Student: How does a nanobody grip a surface where oily side chains lie among acidic ones? It has to cover the greasy parts without leaving a buried charge unpartnered. The target here is a response regulatory domain-containing protein from the Bacteroidota/Chlorobiota group.

Target sequence: MKPKVKILYVDDEINALHALMLGLEDRGYEVLIAETGADALEILKTEIPDVIIADLRMAPMNGFELYLEIKKKTNLQSVVFFFLTAVDDFLAQKYGQTLGVDAYITKPIELDYLDSVIKQKIANK

Starting nanobody: QVQLQESGGGLVQPGGSLRLSCAASGTDLSRRSMGWYRQAPGKERELVASIFRSGSTLYAESVEGRFTISRDNVKNTLYLQMNSLKPEDTAMYYCRDLSRNSWGQGTQVTVSS

Co-folded model of the target and the binder:
Amino acid sequence: MKPKVKILYVDDEINALHALMLGLEDRGYEVLIAETGADALEILKTEIPDVIIADLRMAPMNGFELYLEIKKKTNLQSVVFFFLTAVDDFLAQKYGQTLGVDAYITKPIELDYLDSVIKQKIANK
Amino acid sequence: QVQLQESGGGLVQPGGSLRLSCAASGTDLSRRSMGWYRQAPGKERELVASIFRSGSTLYAESVEGRFTISRDNVKNTLYLQMNSLKPEDTAMYYCRDLSRNSWGQGTQVTVSS
């Protein structure tokens, strides 16, 4: 039996955490959640997901700060990283492209599209 | 090593109530986002209730208003109070740490007239 793709989803909005977790679980993913970037870093000490999906606008640690912390860790180099961003956050998207993130997913999230991007990025790793 | 042990399941008539418990060791539940899942015969496990690290709770539509998730940080125990039980609630119930792949063994709930 093939292990499920493991996703760590990071967002400080609990309704979003719940809704996306349910949607991804329904599509056969194993989902771990974190309410803050600091919580995510603590989880990553003992869990290595296939994909990290992080909301860009979080406090106190935003998604860019989380990404930079993760990139410092040699055991996390193979992890695919996505930002969730608002449609009107164009300058933040351009900045993230200079950092080399794997994808931007605009809100509102379309689960079929997100599923396809996850599969594409996992296949190309 | 994290261990989760569910208890409190049983046979109950429709309209009845049960309280499930999930005793934890090797982790501090006050710092975790936790969930109750259920698995009916022939179905996949489904999340029915969540309690987040902040203390906020969310429920699946099918159980909202009937089930209550809570935790006792002194006893390091997660609870699911299940009221107004229906035959559709018949399932094996599992607690889970939502920030890890840590599951309990399950406790059976059977709702039958």

Tutor: All the structures and binding effects we discuss are computed, not measured in a laboratory. Numbering runs sequentially along each chain, with no antibody scheme. Each mutant is built on and compared with the baseline, the best design so far.

Student: What does S56I do? Ser56, in the binder's CDR2 loop, only grazes the target's Ile14.

Tutor: It ranks about the same, so the baseline stays. Ile56 does rest against Ile14, but that added nonpolar contact seems to count for little by itself.

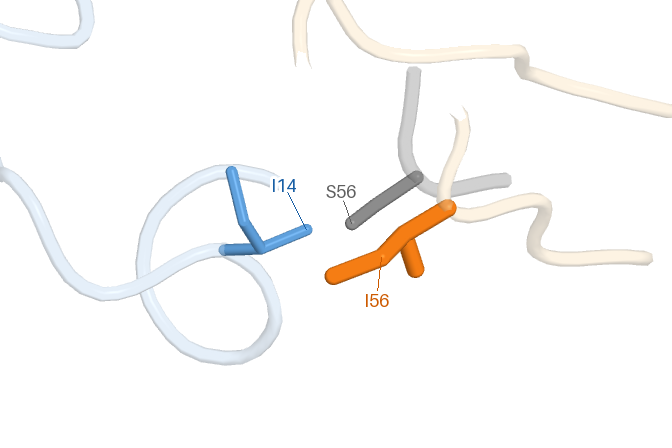
S56I beside target Ile14, with the old side chain in gray, the new in orange and the target in blue. In every panel, a dashed line is a polar contact in that particular model; some don't hold up in repeat predictions, and the text doesn't count them.

Student: And S33D+S99R? Ser33 in CDR1 hydrogen-bonds to target Glu35, and Ser99 in CDR3 touches target Ile43.

Tutor: That is a large predicted loss, and the binder has no reliable placement. Aspartate may repel Glu35, or arginine may crowd Ile43, but the two effects can't be separated.

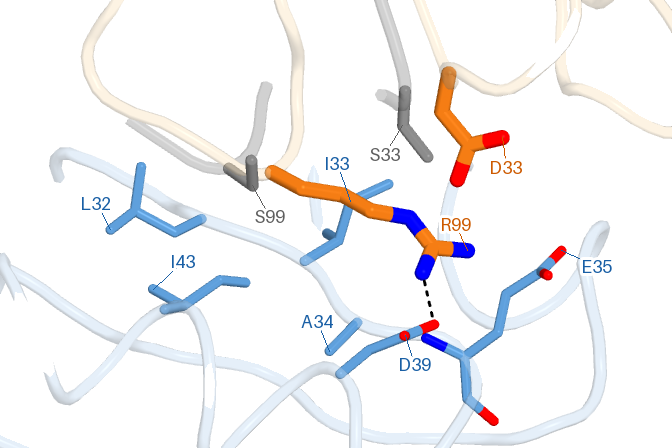
S33D+S99R with target residues including Glu35, Asp39 and Ile43.

Student: What about F52Y+R96G? Phe52 in CDR2 lies against the target's Ile14, Leu17, Ile33 and Glu35. Arg96 in CDR3 forms a salt bridge with its Glu25 and a hydrogen bond to its Val31 backbone.

Tutor: This mutant is predicted to bind worse, and its pose is uncertain. Glycine can make neither of arginine's side-chain bonds, a plausible cause, though the tyrosine could also contribute.

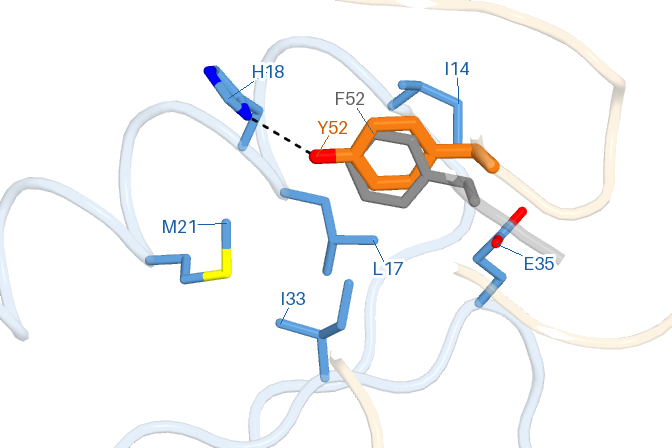
F52Y among target Ile14, Leu17, Ile33 and Glu35.

Student: R53I+R96N replaces that same arginine along with Arg53 in CDR2, which pairs with target Asp39 and hydrogen-bonds through its backbone to target Glu35. What happens?

Tutor: The modelled interaction gets much weaker, with no dependable pose. Removing both positive partners of those acidic residues is probably costly, though their shares are unknown.

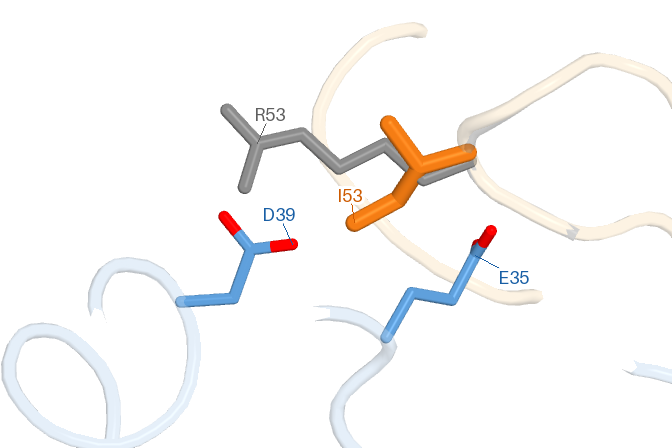
R53I laid onto the earlier design's pose, near target Glu35 and Asp39.

Student: How does N101S fare? Asn101 in CDR3 leans on target Glu30.

Tutor: It brings a large predicted gain and becomes the baseline. Ser101 hydrogen-bonds to Glu30 and makes a backbone hydrogen bond with target Glu47. The shorter side chain probably lets the loop settle where its polar groups find partners.

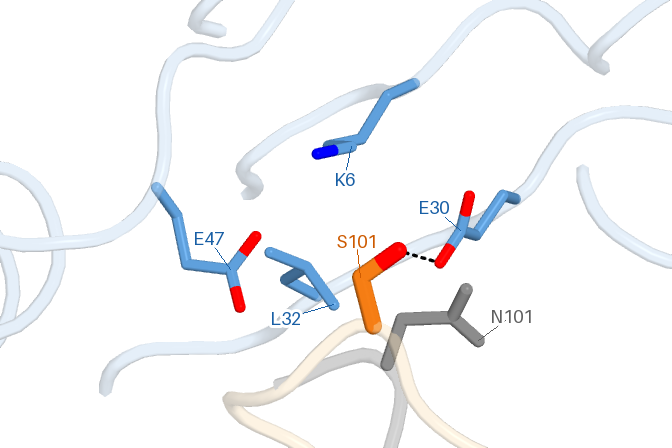
N101S with target Lys6, Glu30, Leu32 and Glu47.

Student: And L98I? Leu98 in CDR3 touches target Met21 and Ile33, and shares a backbone-to-backbone hydrogen bond with Ile33.

Tutor: It ranks far worse. Ile98 keeps both interactions with Ile33 but loses Met21, and binder Arg53 stops resting against target Glu35. Isoleucine branches closer to the backbone than leucine, which may leave too little bulk out toward Met21.

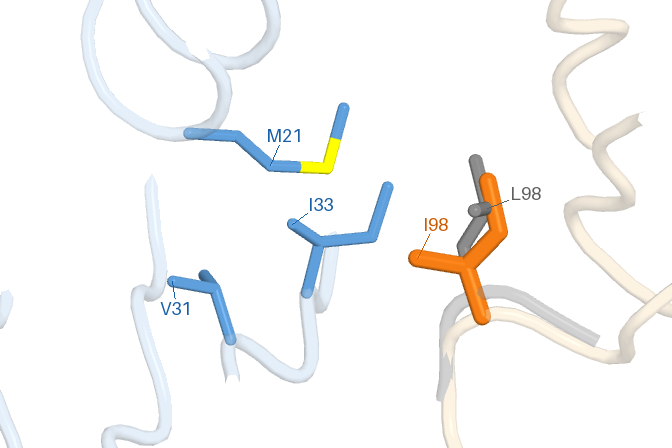
L98I with target Met21, Val31 and Ile33.

Student: What of R32K+S33P in CDR1? Arg32 has no lasting contact with the target, while Ser33 has that hydrogen bond to Glu35.

Tutor: The modelled interaction gets stronger, and both swaps carry forward. Lys32 also finds no steady partner, while Pro33 trades the hydrogen bond for contact with target Ile33. Binder Arg53 again loses its packing against Glu35, so that contact seems dispensable. Proline may help by covering nonpolar surface and stiffening the loop, but neither swap is seen alone.

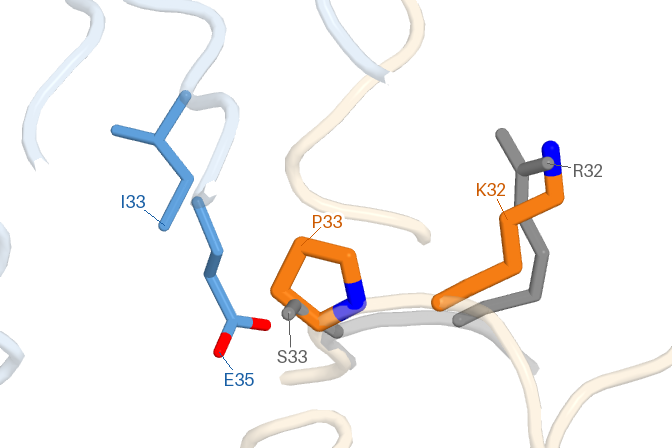
R32K+S33P near target Ile33 and Glu35.

Student: How about F52Y+R53H? Phe52 still covers the target patch around Ile14, and Arg53 still pairs with Asp39.

Tutor: The ranking is essentially unchanged, so the baseline holds. Tyr52 loses target Leu17, His53 keeps the backbone bond to Glu35 but drops the salt bridge, and binder Leu58 picks up Ile14. That bridge looks replaceable here, and the tolerated tyrosine hints that R96G drives the loss in F52Y+R96G.

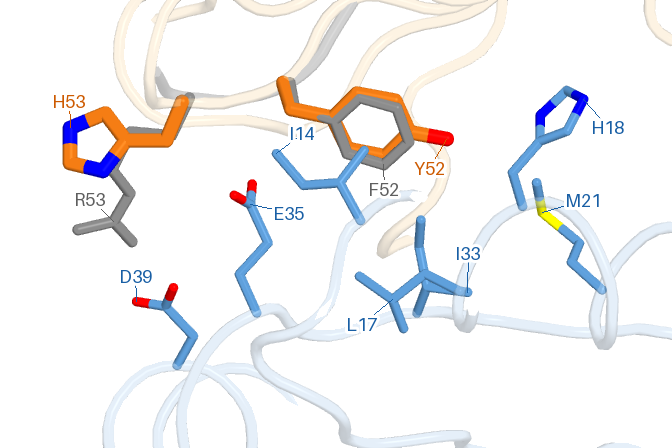
F52Y+R53H with target residues including Ile14, Leu17, Glu35 and Asp39.

Student: What does L58S do? Leu58 in CDR2 sits against target His18.

Tutor: It gives a predicted loss. Ser58 still touches His18, but a small polar side chain presumably covers that helix less well. A hydrogen bond from binder Ser101 to target Lys6 also disappears.

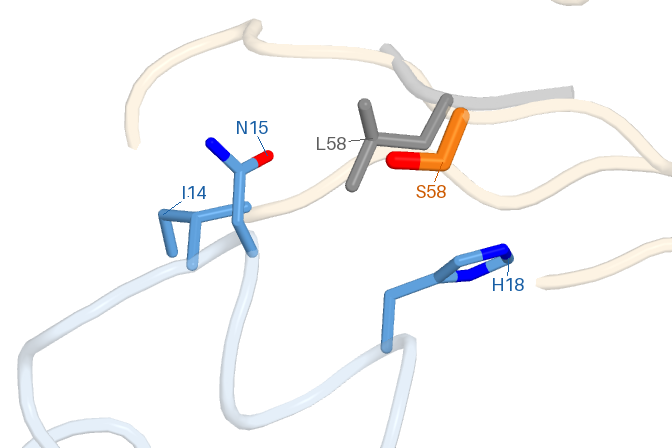
L58S beside target Ile14, Asn15 and His18.

Student: And R31L? Arg31 in CDR1 makes no persistent contact with the target.

Tutor: The prediction hardly moves, and the swap isn't kept. Leu31 doesn't engage the target either, which probably explains the indifference.

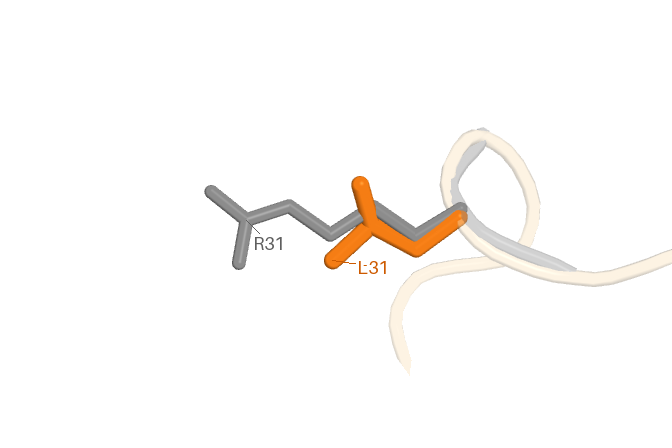
R31L, with no target residue near enough to draw.

Student: What happens with R96S+S99N? Arg96 holds target Glu25 and Val31, and Ser99 touches target Ile43.

Tutor: It is predicted to bind far worse, and no trustworthy pose emerges. Serine lacks arginine's reach and charge, so I suspect the loss of Arg96, without being able to clear Asn99.

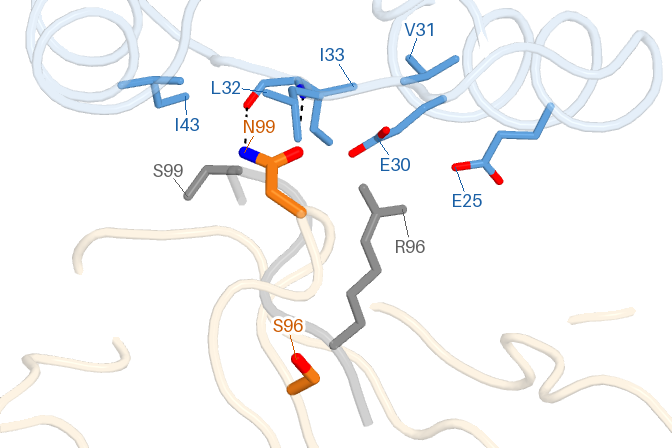
R96S+S99N with target residues including Glu25, Val31 and Ile43.

Student: How about S54H? Ser54 in CDR2 just brushes target Glu35.

Tutor: It ranks level with the baseline, which stays. His54 has no stable contact, suggesting a peripheral position. Binder Leu58 gains contact with target Ile14, to no evident benefit.

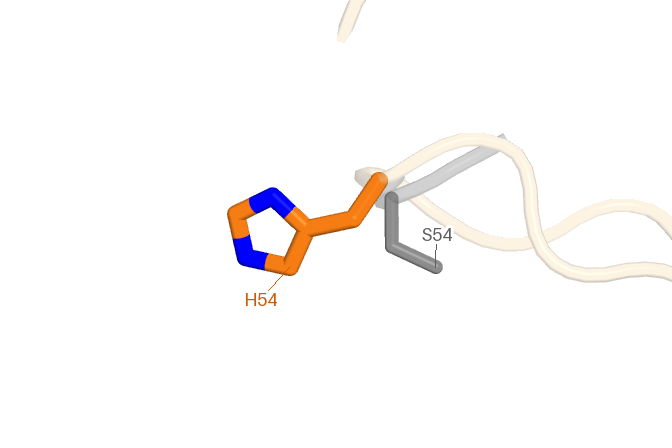
S54H, with no target residue close enough to show.

Student: What about F52W+L98N? Phe52 lies on target Ile14, Leu17, Ile33 and Glu35, and Leu98 on target Met21 and Ile33.

Tutor: The predicted loss is large. Trp52 adds target His18 and Met21, yet Asn98 holds only Ile33, and binder Ser101 loses its hydrogen bond to Glu30. A polar amide may suit this oily spot poorly, or tryptophan may be too bulky. As with L98I, position 98 lets go of Met21.

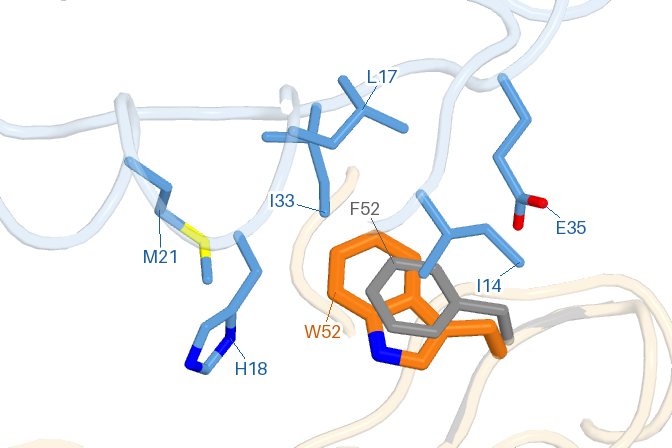
F52W among target Ile14, Leu17, His18, Met21, Ile33 and Glu35.

Student: And S56I+L58Y? Ser56 skims target Ile14, while Leu58 rests on target His18.

Tutor: This mutant is predicted to bind better and becomes the baseline. Ile56 meets Ile14, and Tyr58 spreads over target Ile14, Asn15 and His18, hydrogen-bonding to Asn15. The gain comes despite losing the bond from binder Ser101 to target Lys6. Since S56I alone is neutral in the starting design, tyrosine's ring and hydroxyl are the likelier cause, though the swaps may cooperate.

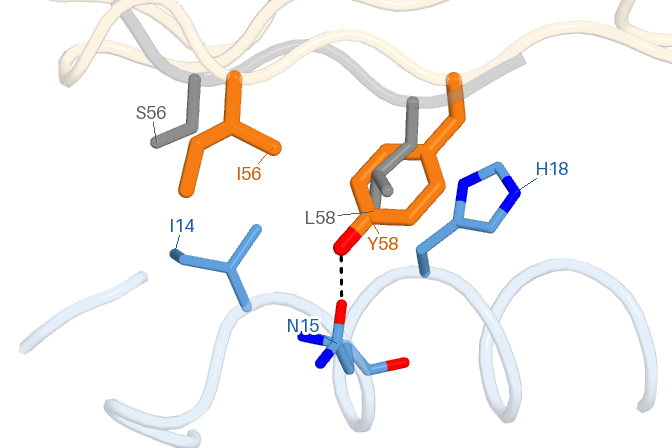
S56I+L58Y against target Ile14, Asn15 and His18.

Student: What does F52N+R96G do? Phe52 now touches target Ile14, Leu17, His18 and Ile33, and Arg96 still bonds to Glu25 and Val31.

Tutor: The modelled interaction gets far weaker, and the binder can't be placed with confidence. It probably suffers from giving up a hydrophobic anchor and a charged one together.

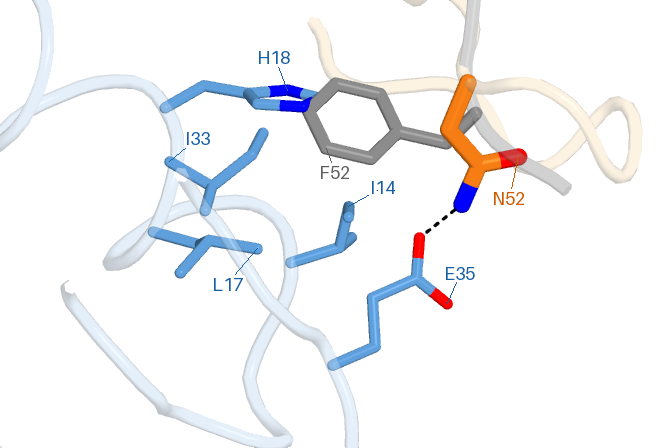
F52N with target Ile14, Leu17, His18, Ile33 and Glu35.

Student: And L98M, replacing the leucine that touches target Met21 and Ile33?

Tutor: There is no appreciable predicted change, so leucine stays. Met98 retains both contacts and the backbone bond to Ile33. That fits the idea that this position needs a nonpolar side chain able to reach Met21.

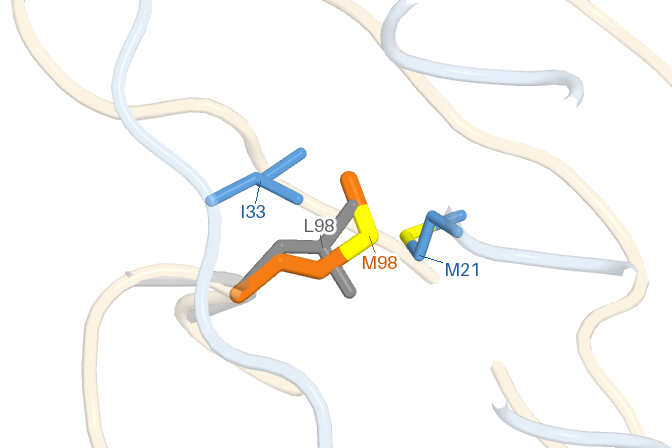
L98M with target Met21 and Ile33.

Student: Which design comes out best overall?

Tutor: The one carrying R32K+S33P+S56I+L58Y+N101S. It ranks far better than the start, and its interface is predicted with confidence.

Final sequence: QVQLQESGGGLVQPGGSLRLSCAASGTDLSRKPMGWYRQAPGKERELVASIFRSGITYYAESVEGRFTISRDNVKNTLYLQMNSLKPEDTAMYYCRDLSRSSWGQGTQVTVSS

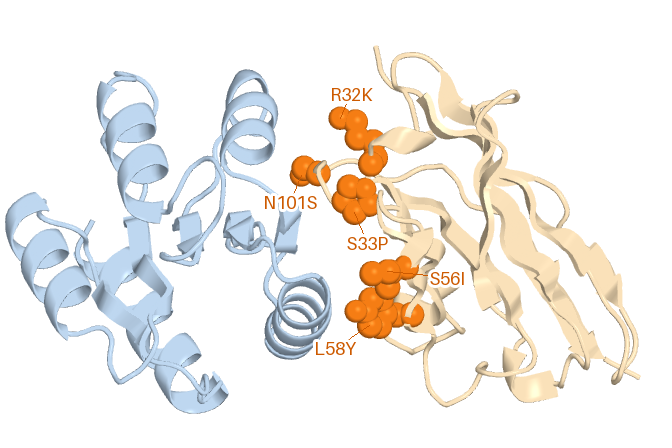
The whole final complex, with the target pale blue, the binder pale orange and side chains that differ from the start as orange spheres.

Student: So what does this target want from a binder?

Tutor: The predictions favor well-fitted nonpolar contacts flanked by polar partners. On the binder, that means phenylalanine or perhaps tyrosine at 52 over the target's Ile14 and Ile33, and leucine or methionine at 98 reaching Met21. Tyr58 with Ile56 suits the helix around target Asn15, and Pro33, introduced with Lys32, adds cover on Ile33.

For the acidic residues, they favor a small hydrogen-bonding serine at 101 facing Glu30, and arginine at 96 facing Glu25. Every mutant lacking Arg96 ranks worse, although each carries a second swap. The binder's framework Tyr37 and Leu47 also meet target Glu25 and Leu22 respectively, but are never varied, while positions 31 and 54 appear tolerant.

The predictions argue against isoleucine at 98 and serine at 58. Less certainly, because the evidence comes from paired swaps, they disfavor asparagine at 52 or 98, an acid at 33 and larger residues at 99. More contacts alone do not ensure a predicted gain, since each side chain's shape and charge must suit the surface it faces.